Student: The target is a DUF4402 domain-containing protein from Sphingomonas, and its site is a patch of loops and short stretches of strand. The binder is a 68-residue minibinder.

Target sequence: MVRLGSTLMLLAAAALIPGGGPAAAPVAASPKAAAQAQLVRPLTLTRIADMDFAALGVTTGGTATINPFNGTMSLSGGLVALGGTVSPARYAGAATKNGMVNIRVPNQPVLIRRVGGTETLTVGNFTLDGQDKRMMTSYGVFNFAVGARITVPAGTVEGLYTGEIDVTVNYP

Starting binder: MKYKSVKLTLEYEKWIDDDGKEIEIEVYSIDAESEDGKKEHRELAFDAKKSEENKKYIEKLLKEEFGV

Computed backbone of the complex, before any changes:
Amino acid sequence: MVRLGSTLMLLAAAALIPGGGPAAAPVAASPKAAAQAQLVRPLTLTRIADMDFAALGVTTGGTATINPFNGTMSLSGGLVALGGTVSPARYAGAATKNGMVNIRVPNQPVLIRRVGGTETLTVGNFTLDGQDKRMMTSYGVFNFAVGARITVPAGTVEGLYTGEIDVTVNYP
Amino acid sequence: MKYKSVKLTLEYEKWIDDDGKEIEIEVYSIDAESEDGKKEHRELAFDAKKSEENKKYIEKLLKEEFGV
């Protein structure tokens, strides 16, 4: 039966509300952090045409070079054009209006391989048609072409040689 | 990347367009070797009528990307 004496003493104590640390007002950061975002158009790149040296005849070996500017092909050594359509690689892309893009073509030779075989030929000297840094049009589009040189040794096995070239575009 | 050598070559090529008009092209080639021996080749073709613009662009490219 502990209840009565303690209760009377506590009436005066009840006036001492535990003001234990008041619920502190939140502290706001000063200055406030900024929220920022830069929105850009997704960069796209589409291959419009494959690089194609067409049909070549080989006697003593030589090289063929595709000009990216007009798509003509020059031959040296023992190569002869046998017909077909010559083309540089052609690309079209889209980027942010008022932006600049970097075009990257291979900076080392690549190998192309005979279909159905293991023989390879070297394609190098990749040539871009103009500046590798391009300012976008008012619609955020661009196009470019890539030429190259193929080396065909004497005694190269006849056949179709194919391969891939890595061309990329990125924002600076 | 650091380069131990950078070689710039300018070649002039003449072409005949579909109208029989002669067009002259400037072809810039950059051959570089990195300090670890990796070789790189870059090649850009330009209208020779813009020769001063082409030269300034190549000079900027060499400075910014090759440290020349």
């Amino acid at each position: 039966m502990v209840r009565l004496g303690s209760t009377l003493m506590l009436l005066a104590a009840a006036a001492l509300i535990p003001g234990g640390g008041p619920a502190a007002a939140p502290v706001a950061a000063s200055p406030k952090a900024a929220a920022q975002a830069q929105l850009v158009r997704p960069l796209t790149l589409t291959r419009i045409a494959d690089m194609d040296f067409a049909a070549l005849g080989v006697t003593t070996g030589g090289t063929a070079t595709i000009n990216p500017f007009n798509g003509t092909m020059s031959l040296s050594g023992g190569l002869v054009a046998l017909g077909g359509t010559v083309s540089p690689a052609r690309y079209a892309g889209a980027a942010t209006k008022n932006g600049m893009v970097n075009i990257r073509v291979p900076n080392q030779p690549v190998l192309i391989r005979r279909v159905g075989g293991t023989e390879t030929l070297t394609v190098g000297n990749f040539t871009l048609d103009g500046q590798d840094k391009r300012m976008m049009t008012s619609y955020g589009v661009f196009n470019f072409a890539v030429g190259a040189r193929i080396t065909v040794p004497a005694g190269t096995v006849e056949g179709l040689y194919t391969g891939e070239i890595d061309v990329t575009v990125n924002y600076p | 990347m650091k380069y131990k050598s950078v070689k710039l070559t300018l070649e002039y090529e003449k072409w005949i367009d579909d109208d029989g008009k002669e067009i002259e092209i400037e072809v810039y080639s950059i051959d570089a070797e990195s300090e670890d021996g990796k070789k790189e080749h870059r090649e850009l073709a330009f209208d020779a009528k813009k020769s001063e613009e082409n030269k300034k662009y190549i000079e900027k490219l060499l400075k910014e990307e090759f440290g020349v």

How do they meet?

Tutor: All structures and binding effects here are computed predictions, not measurements. The binder's third strand pairs with the backbone of target Asn107, Leu128 and Gly130. Its helix faces target Gln131 to Lys133, and its first two strands reach target Asn67 and Phe69. Each variant is made from, and compared with, the best design so far, called the template.

Student: Characterise the binding outcome of Glu40→Ala + Glu53→Gln.

Tutor: Impaired binding is predicted, so the template stays. Glu40, on the third strand, rests against target Asn107, while Glu53, on the helix, only grazes target Gln131. The variant removes two negative charges, but it has no reliable modelled pose, and neither mutation can be singled out.

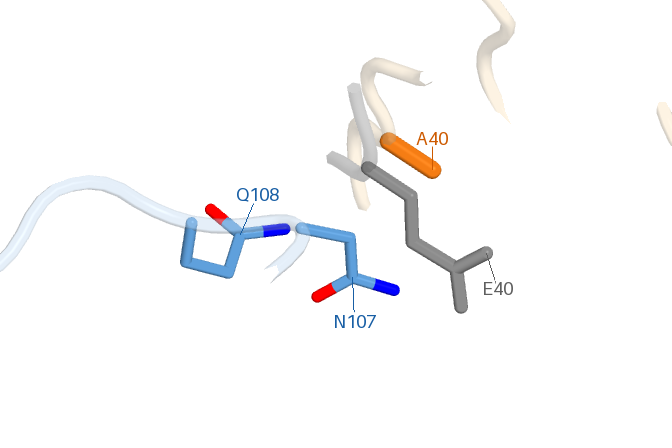
Glu40→Ala beside target Asn107 and Gln108, with the old side chain gray, the new one orange and target residues blue. The close-ups each come from a single predicted structure, whose polar contacts are dashed; the description keeps to bonds found in a majority of the models.

Student: What's the effect of Glu40→Leu?

Tutor: Neutral, by prediction, and it isn't kept. Leucine lies against target Asn107 just as glutamate does, which suggests that this contact doesn't need a charge.

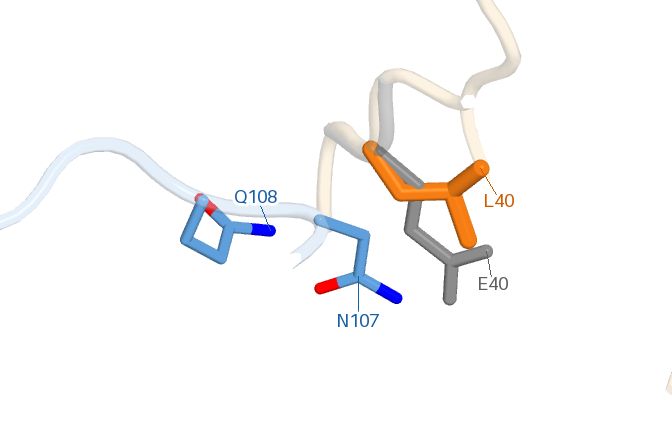
Glu40→Leu beside target Asn107 and Gln108.

Student: Briefly: Tyr57→Phe and binding?

Tutor: It's predicted to impair it severely. From the binder's helix, Tyr57 leans on target Gln131 and hydrogen-bonds to target Asp132 and the backbone of Asp132 and Lys133. Phenylalanine lacks only the hydroxyl, yet no dependable pose emerges, so that group's bonds probably anchor the helix.

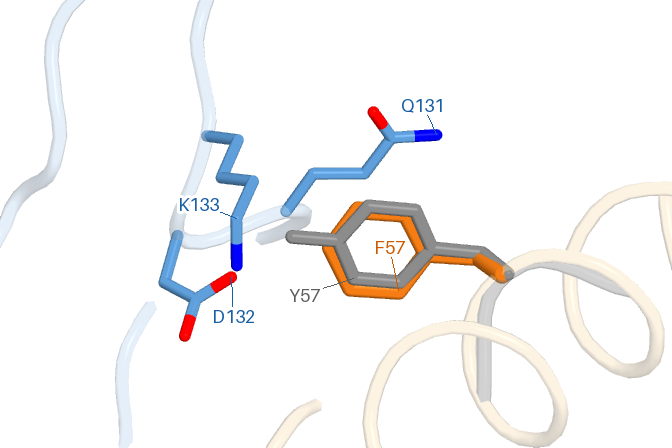
Tyr57→Phe, laid onto the template's pose, with target Gln131, Asp132 and Lys133.

Student: Is Glu13→Arg + Ile25→Ala worse at binding than the template, or not?

Tutor: Far worse, as modelled. Glu13, on the first strand, has no lasting target contact, and Ile25, on the second, sits against target Phe69. The variant can't be placed with confidence. The charge reversal, the smaller hydrophobic side chain or both could be responsible.

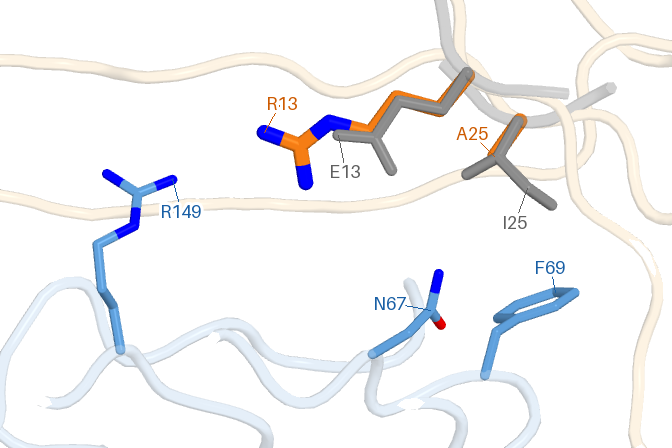
Glu13→Arg + Ile25→Ala, laid onto the template's pose, with target Asn67, Phe69 and Arg149.

Student: Would the binder bind better or worse after Glu43→Pro?

Tutor: Much worse, the prediction says. Glu43, in the third strand, touches and hydrogen-bonds to target Thr127, and pairs backbone to backbone with target Leu128. The variant has no convincing pose. Proline lacks an amide hydrogen and fits strands poorly, so it likely disrupts the pairing.

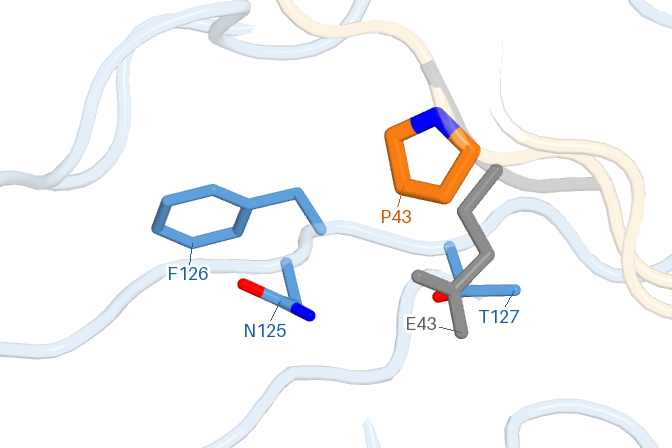
Glu43→Pro beside target Asn125, Phe126 and Thr127.

Student: Where does Glu43→Arg land relative to the template?

Tutor: Far above it in predicted binding, so it becomes the template. Arg43 keeps the bonds to target Thr127 and Leu128, and also stretches across target Asn125 and Phe126. Elsewhere, binder Trp15 gains target Thr65, Met73 and Ser74, while binder residues 39 to 41 lose contacts with target Asn107 and Gln108. The wider packing plausibly outweighs those losses.

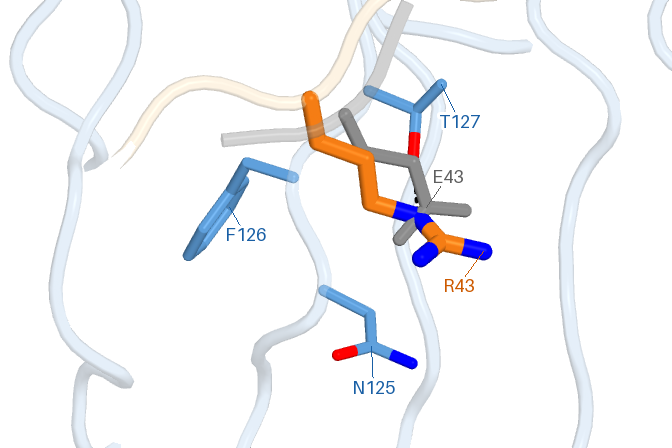
Glu43→Arg beside target Asn125, Phe126 and Thr127.

Student: How would you characterise binding with Tyr57→Lys?

Tutor: Impaired, as computed. Lysine only brushes target Gln131 and makes none of tyrosine's hydrogen bonds, and binder Glu65 loses its packing against target Lys133. A positive charge might seem suited to target Asp132, but no salt bridge appears.

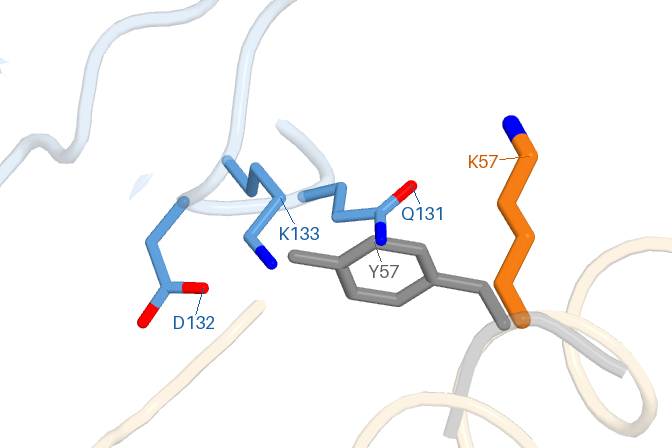
Tyr57→Lys beside target Gln131, Asp132 and Lys133.

Student: What's the effect of Phe46→Trp + Tyr57→Asp?

Tutor: Strongly negative, by prediction. On the third strand, tryptophan covers target Gly130 and Gln131 as phenylalanine does. Aspartate hardly reaches target Gln131 and loses tyrosine's hydrogen bonds. That makes position 57 the likelier cause, though the pair doesn't isolate it.

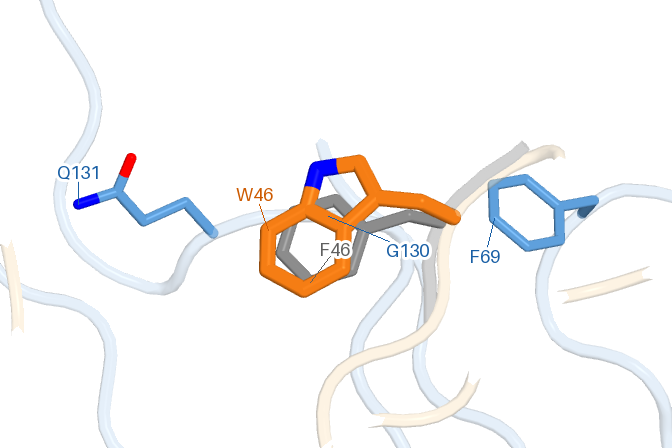
Phe46→Trp beside target Phe69, Gly130 and Gln131.

Student: Briefly, what does Ile25→Lys do to binding?

Tutor: It's expected to impair it greatly. Lysine still meets target Phe69, as isoleucine does, but binder Trp15 loses target Thr65, Met73 and Ser74. A charge beside that aromatic ring may unsettle this side of the interface.

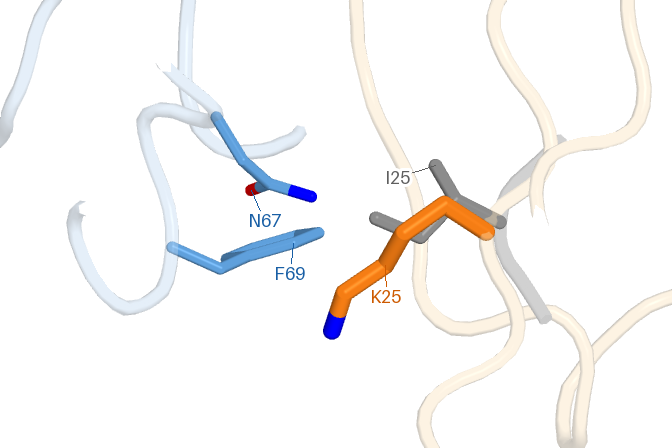
Ile25→Lys beside target Asn67 and Phe69.

Student: Is Tyr57→His worse than the template, or not?

Tutor: Much worse, in the model. Histidine touches and hydrogen-bonds to target Gln131, but the bonds to target Asp132 and Lys133 vanish, as does binder Glu65's packing on that lysine. The shorter side chain presumably can't reach where tyrosine's hydroxyl sits.

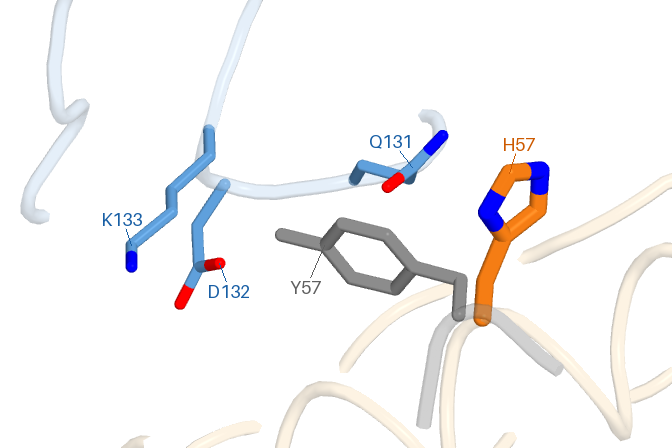
Tyr57→His beside target Gln131, Asp132 and Lys133.

Student: Would binding be better or worse after Ile25→Ala alone?

Tutor: Neither: it's predicted to be similar, and the template stays. Alanine nearly loses target Phe69, but binder Trp15 picks up target Pro68 and Phe69 in place of Thr65, Thr72 and Met73, perhaps compensating. This casts suspicion on Glu13→Arg in the earlier pair, although that pair sits on a different template.

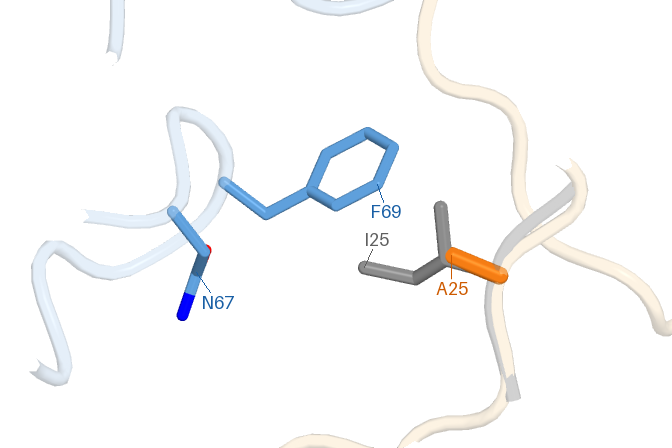
Ile25→Ala beside target Asn67 and Phe69.

Student: Where does Phe46→Gly land against the template?

Tutor: Below it, as computed. The ring's contacts with target Gly130 and Gln131 go, leaving a faint touch on target Phe69. Binder Tyr57 also loses its packing on target Lys133, and binder Glu65 its salt bridge to target Arg104. The ring may both cover the loop and help position the helix.

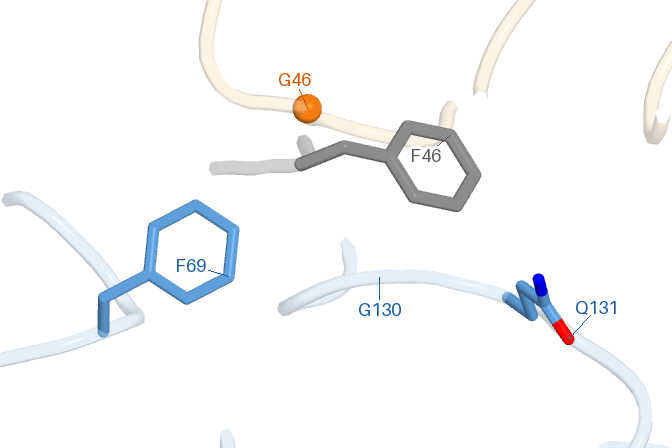
Phe46→Gly beside target Phe69, Gly130 and Gln131.

Student: Characterise the outcome of Trp15→Thr.

Tutor: Weaker predicted binding. From the first strand, tryptophan spreads over target Thr65, Asn67, Thr72, Met73 and Ser74. Threonine instead hydrogen-bonds to target Asn70 and Thr72, while binder His41 and Arg43 lose target Asn107 and Phe126, respectively. Small polar contacts apparently don't replace a broad ring.

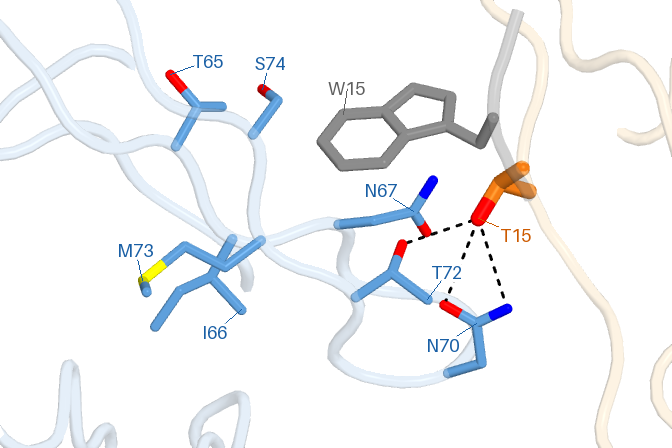
Trp15→Thr among target residues including Thr65, Asn67, Asn70, Thr72, Met73 and Ser74.

Student: And the effect of Leu44→Ile + Phe46→Tyr?

Tutor: Very negative, the prediction says. In the template, Leu44 contacts target Leu128 and Asp132, and Phe46 target Gly130 and Gln131. The variant yields no trustworthy pose. Branching near the backbone or the added hydroxyl might crowd the paired strand, but their effects can't be separated.

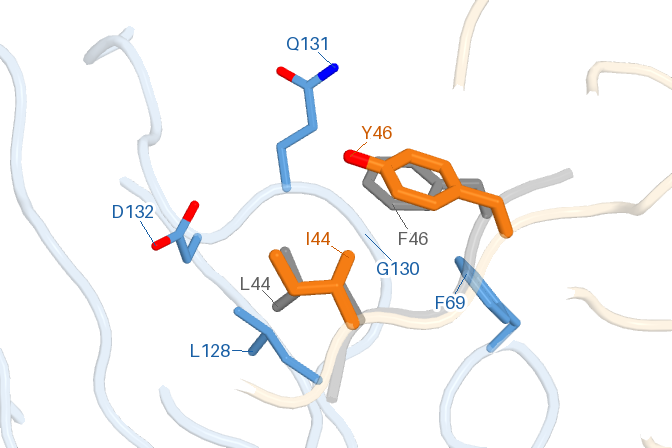
Leu44→Ile + Phe46→Tyr beside target Phe69, Leu128, Gly130, Gln131 and Asp132.

Student: Briefly: Leu44→Met + Glu53→Arg and binding?

Tutor: They're predicted to improve it, and both join the template. Met44 gives up target Leu128 and lies along target Gly130, Gln131 and Asp132. Arg53 has no steady contact, where glutamate grazes target Gln131. Binder Trp15 shifts from target Thr72, Met73 and Ser74 to Pro68 and Phe69, and binder Ile16 gains a backbone hydrogen bond to target Asn70. Flexible methionine may follow the loop better, but neither mutation earns the credit alone.

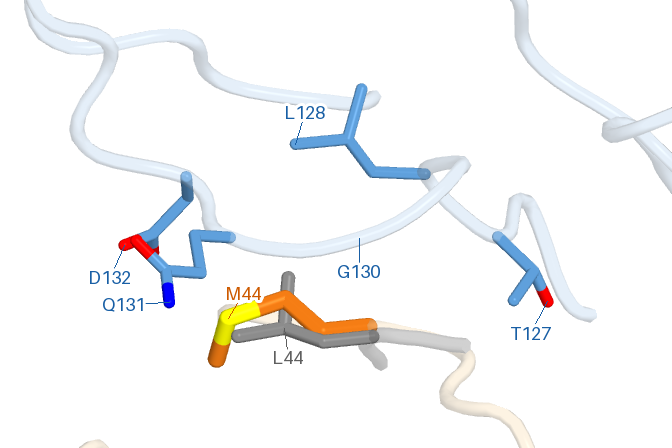
Leu44→Met beside target Thr127, Leu128, Gly130, Gln131 and Asp132.

Student: Is Glu64→Gln + Glu65→Ser worse than this template, or not?

Tutor: Worse, as modelled. On the helix, position 64 only skims target Lys133 either way. Glu65 forms salt bridges with target Arg104 and Lys133, whereas serine just hydrogen-bonds to the lysine. Lost charge pairing is the likely reason, though both mutations remove an acid.

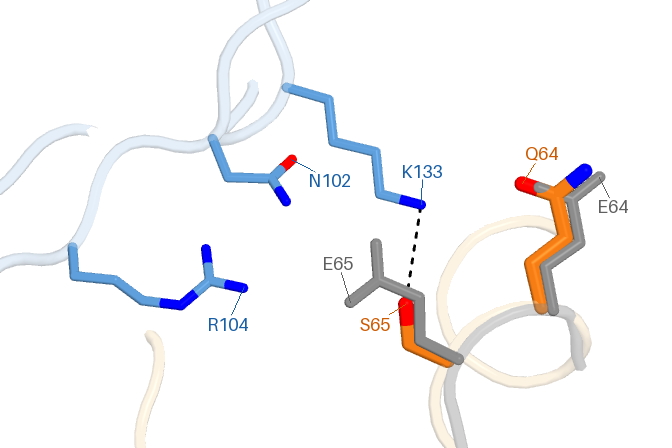
Glu64→Gln + Glu65→Ser beside target Asn102, Arg104 and Lys133.

Student: Better or worse after Ala45→Ile?

Tutor: Far worse, by prediction. Ala45 tucks against target Phe69 while its backbone pairs with target Leu128 and Gly130. With isoleucine there is no reliable pose, probably because a bulky, branched side chain keeps the backbones apart.

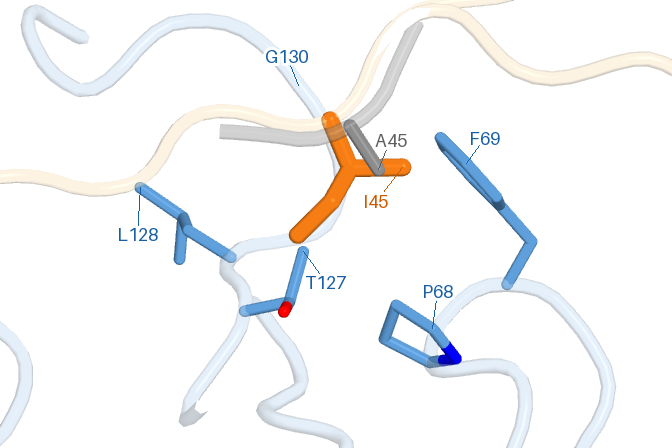
Ala45→Ile, laid onto the template's pose, with target Pro68, Phe69, Thr127, Leu128 and Gly130.

Student: Where does Arg43→Ile land?

Tutor: Far below the template in predicted binding. Isoleucine keeps the backbone bond to target Leu128 and touches target Asn125 and Thr127, but loses target Phe126 and the hydrogen bond to Thr127. Binder Arg42 also loses its packing on target Arg104, although binder Ile25 regains target Phe69. Both length and a polar tip seem to matter here.

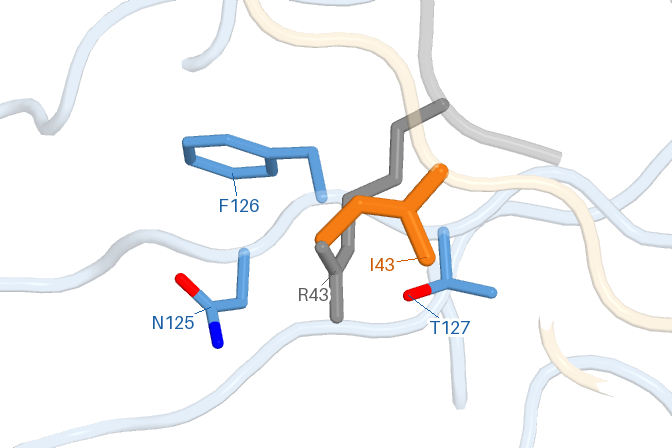
Arg43→Ile beside target Asn125, Phe126 and Thr127.

Student: Which design is best overall?

Tutor: The one carrying Glu43→Arg + Leu44→Met + Glu53→Arg. It's predicted to bind far better than the start, and its interface is modelled with confidence.

Final binder: MKYKSVKLTLEYEKWIDDDGKEIEIEVYSIDAESEDGKKEHRRMAFDAKKSERNKKYIEKLLKEEFGV

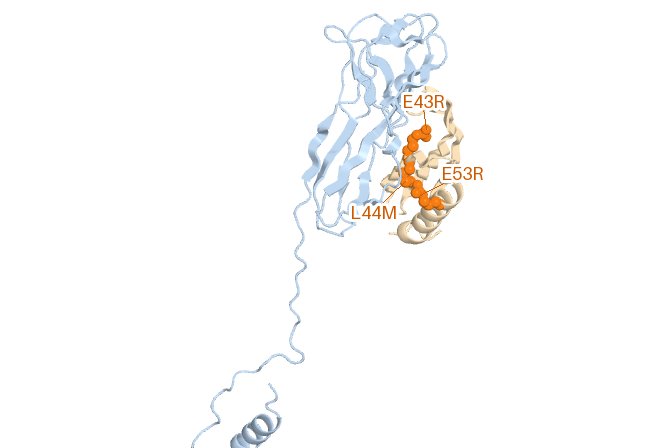
The whole final complex, with the target pale blue, the binder pale orange and side chains that differ from the start as orange spheres.

Student: So what does this target want from a binder?

Tutor: The predictions favor a strand paired with target Leu128 and Gly130. Along it, they favor a long, polar-tipped arginine at 43 over target Asn125 to Thr127, a small alanine at 45, and phenylalanine at 46 against target Gly130 and Gln131. Methionine does well at 44, at least alongside Arg53.

On the helix, they favor tyrosine at 57, with its hydroxyl reaching target Asp132 and Lys133, and probably an acid at 65 facing target Arg104 and Lys133. On the first strand, they favor a broad tryptophan at 15. Leucine at 40 and alanine at 25 are tolerated.

They argue against proline or isoleucine at 43, bulk at 45, lysine at 25, removing the rings at 15 or 46, neutralising 64 and 65 together, and replacing Tyr57, even with phenylalanine.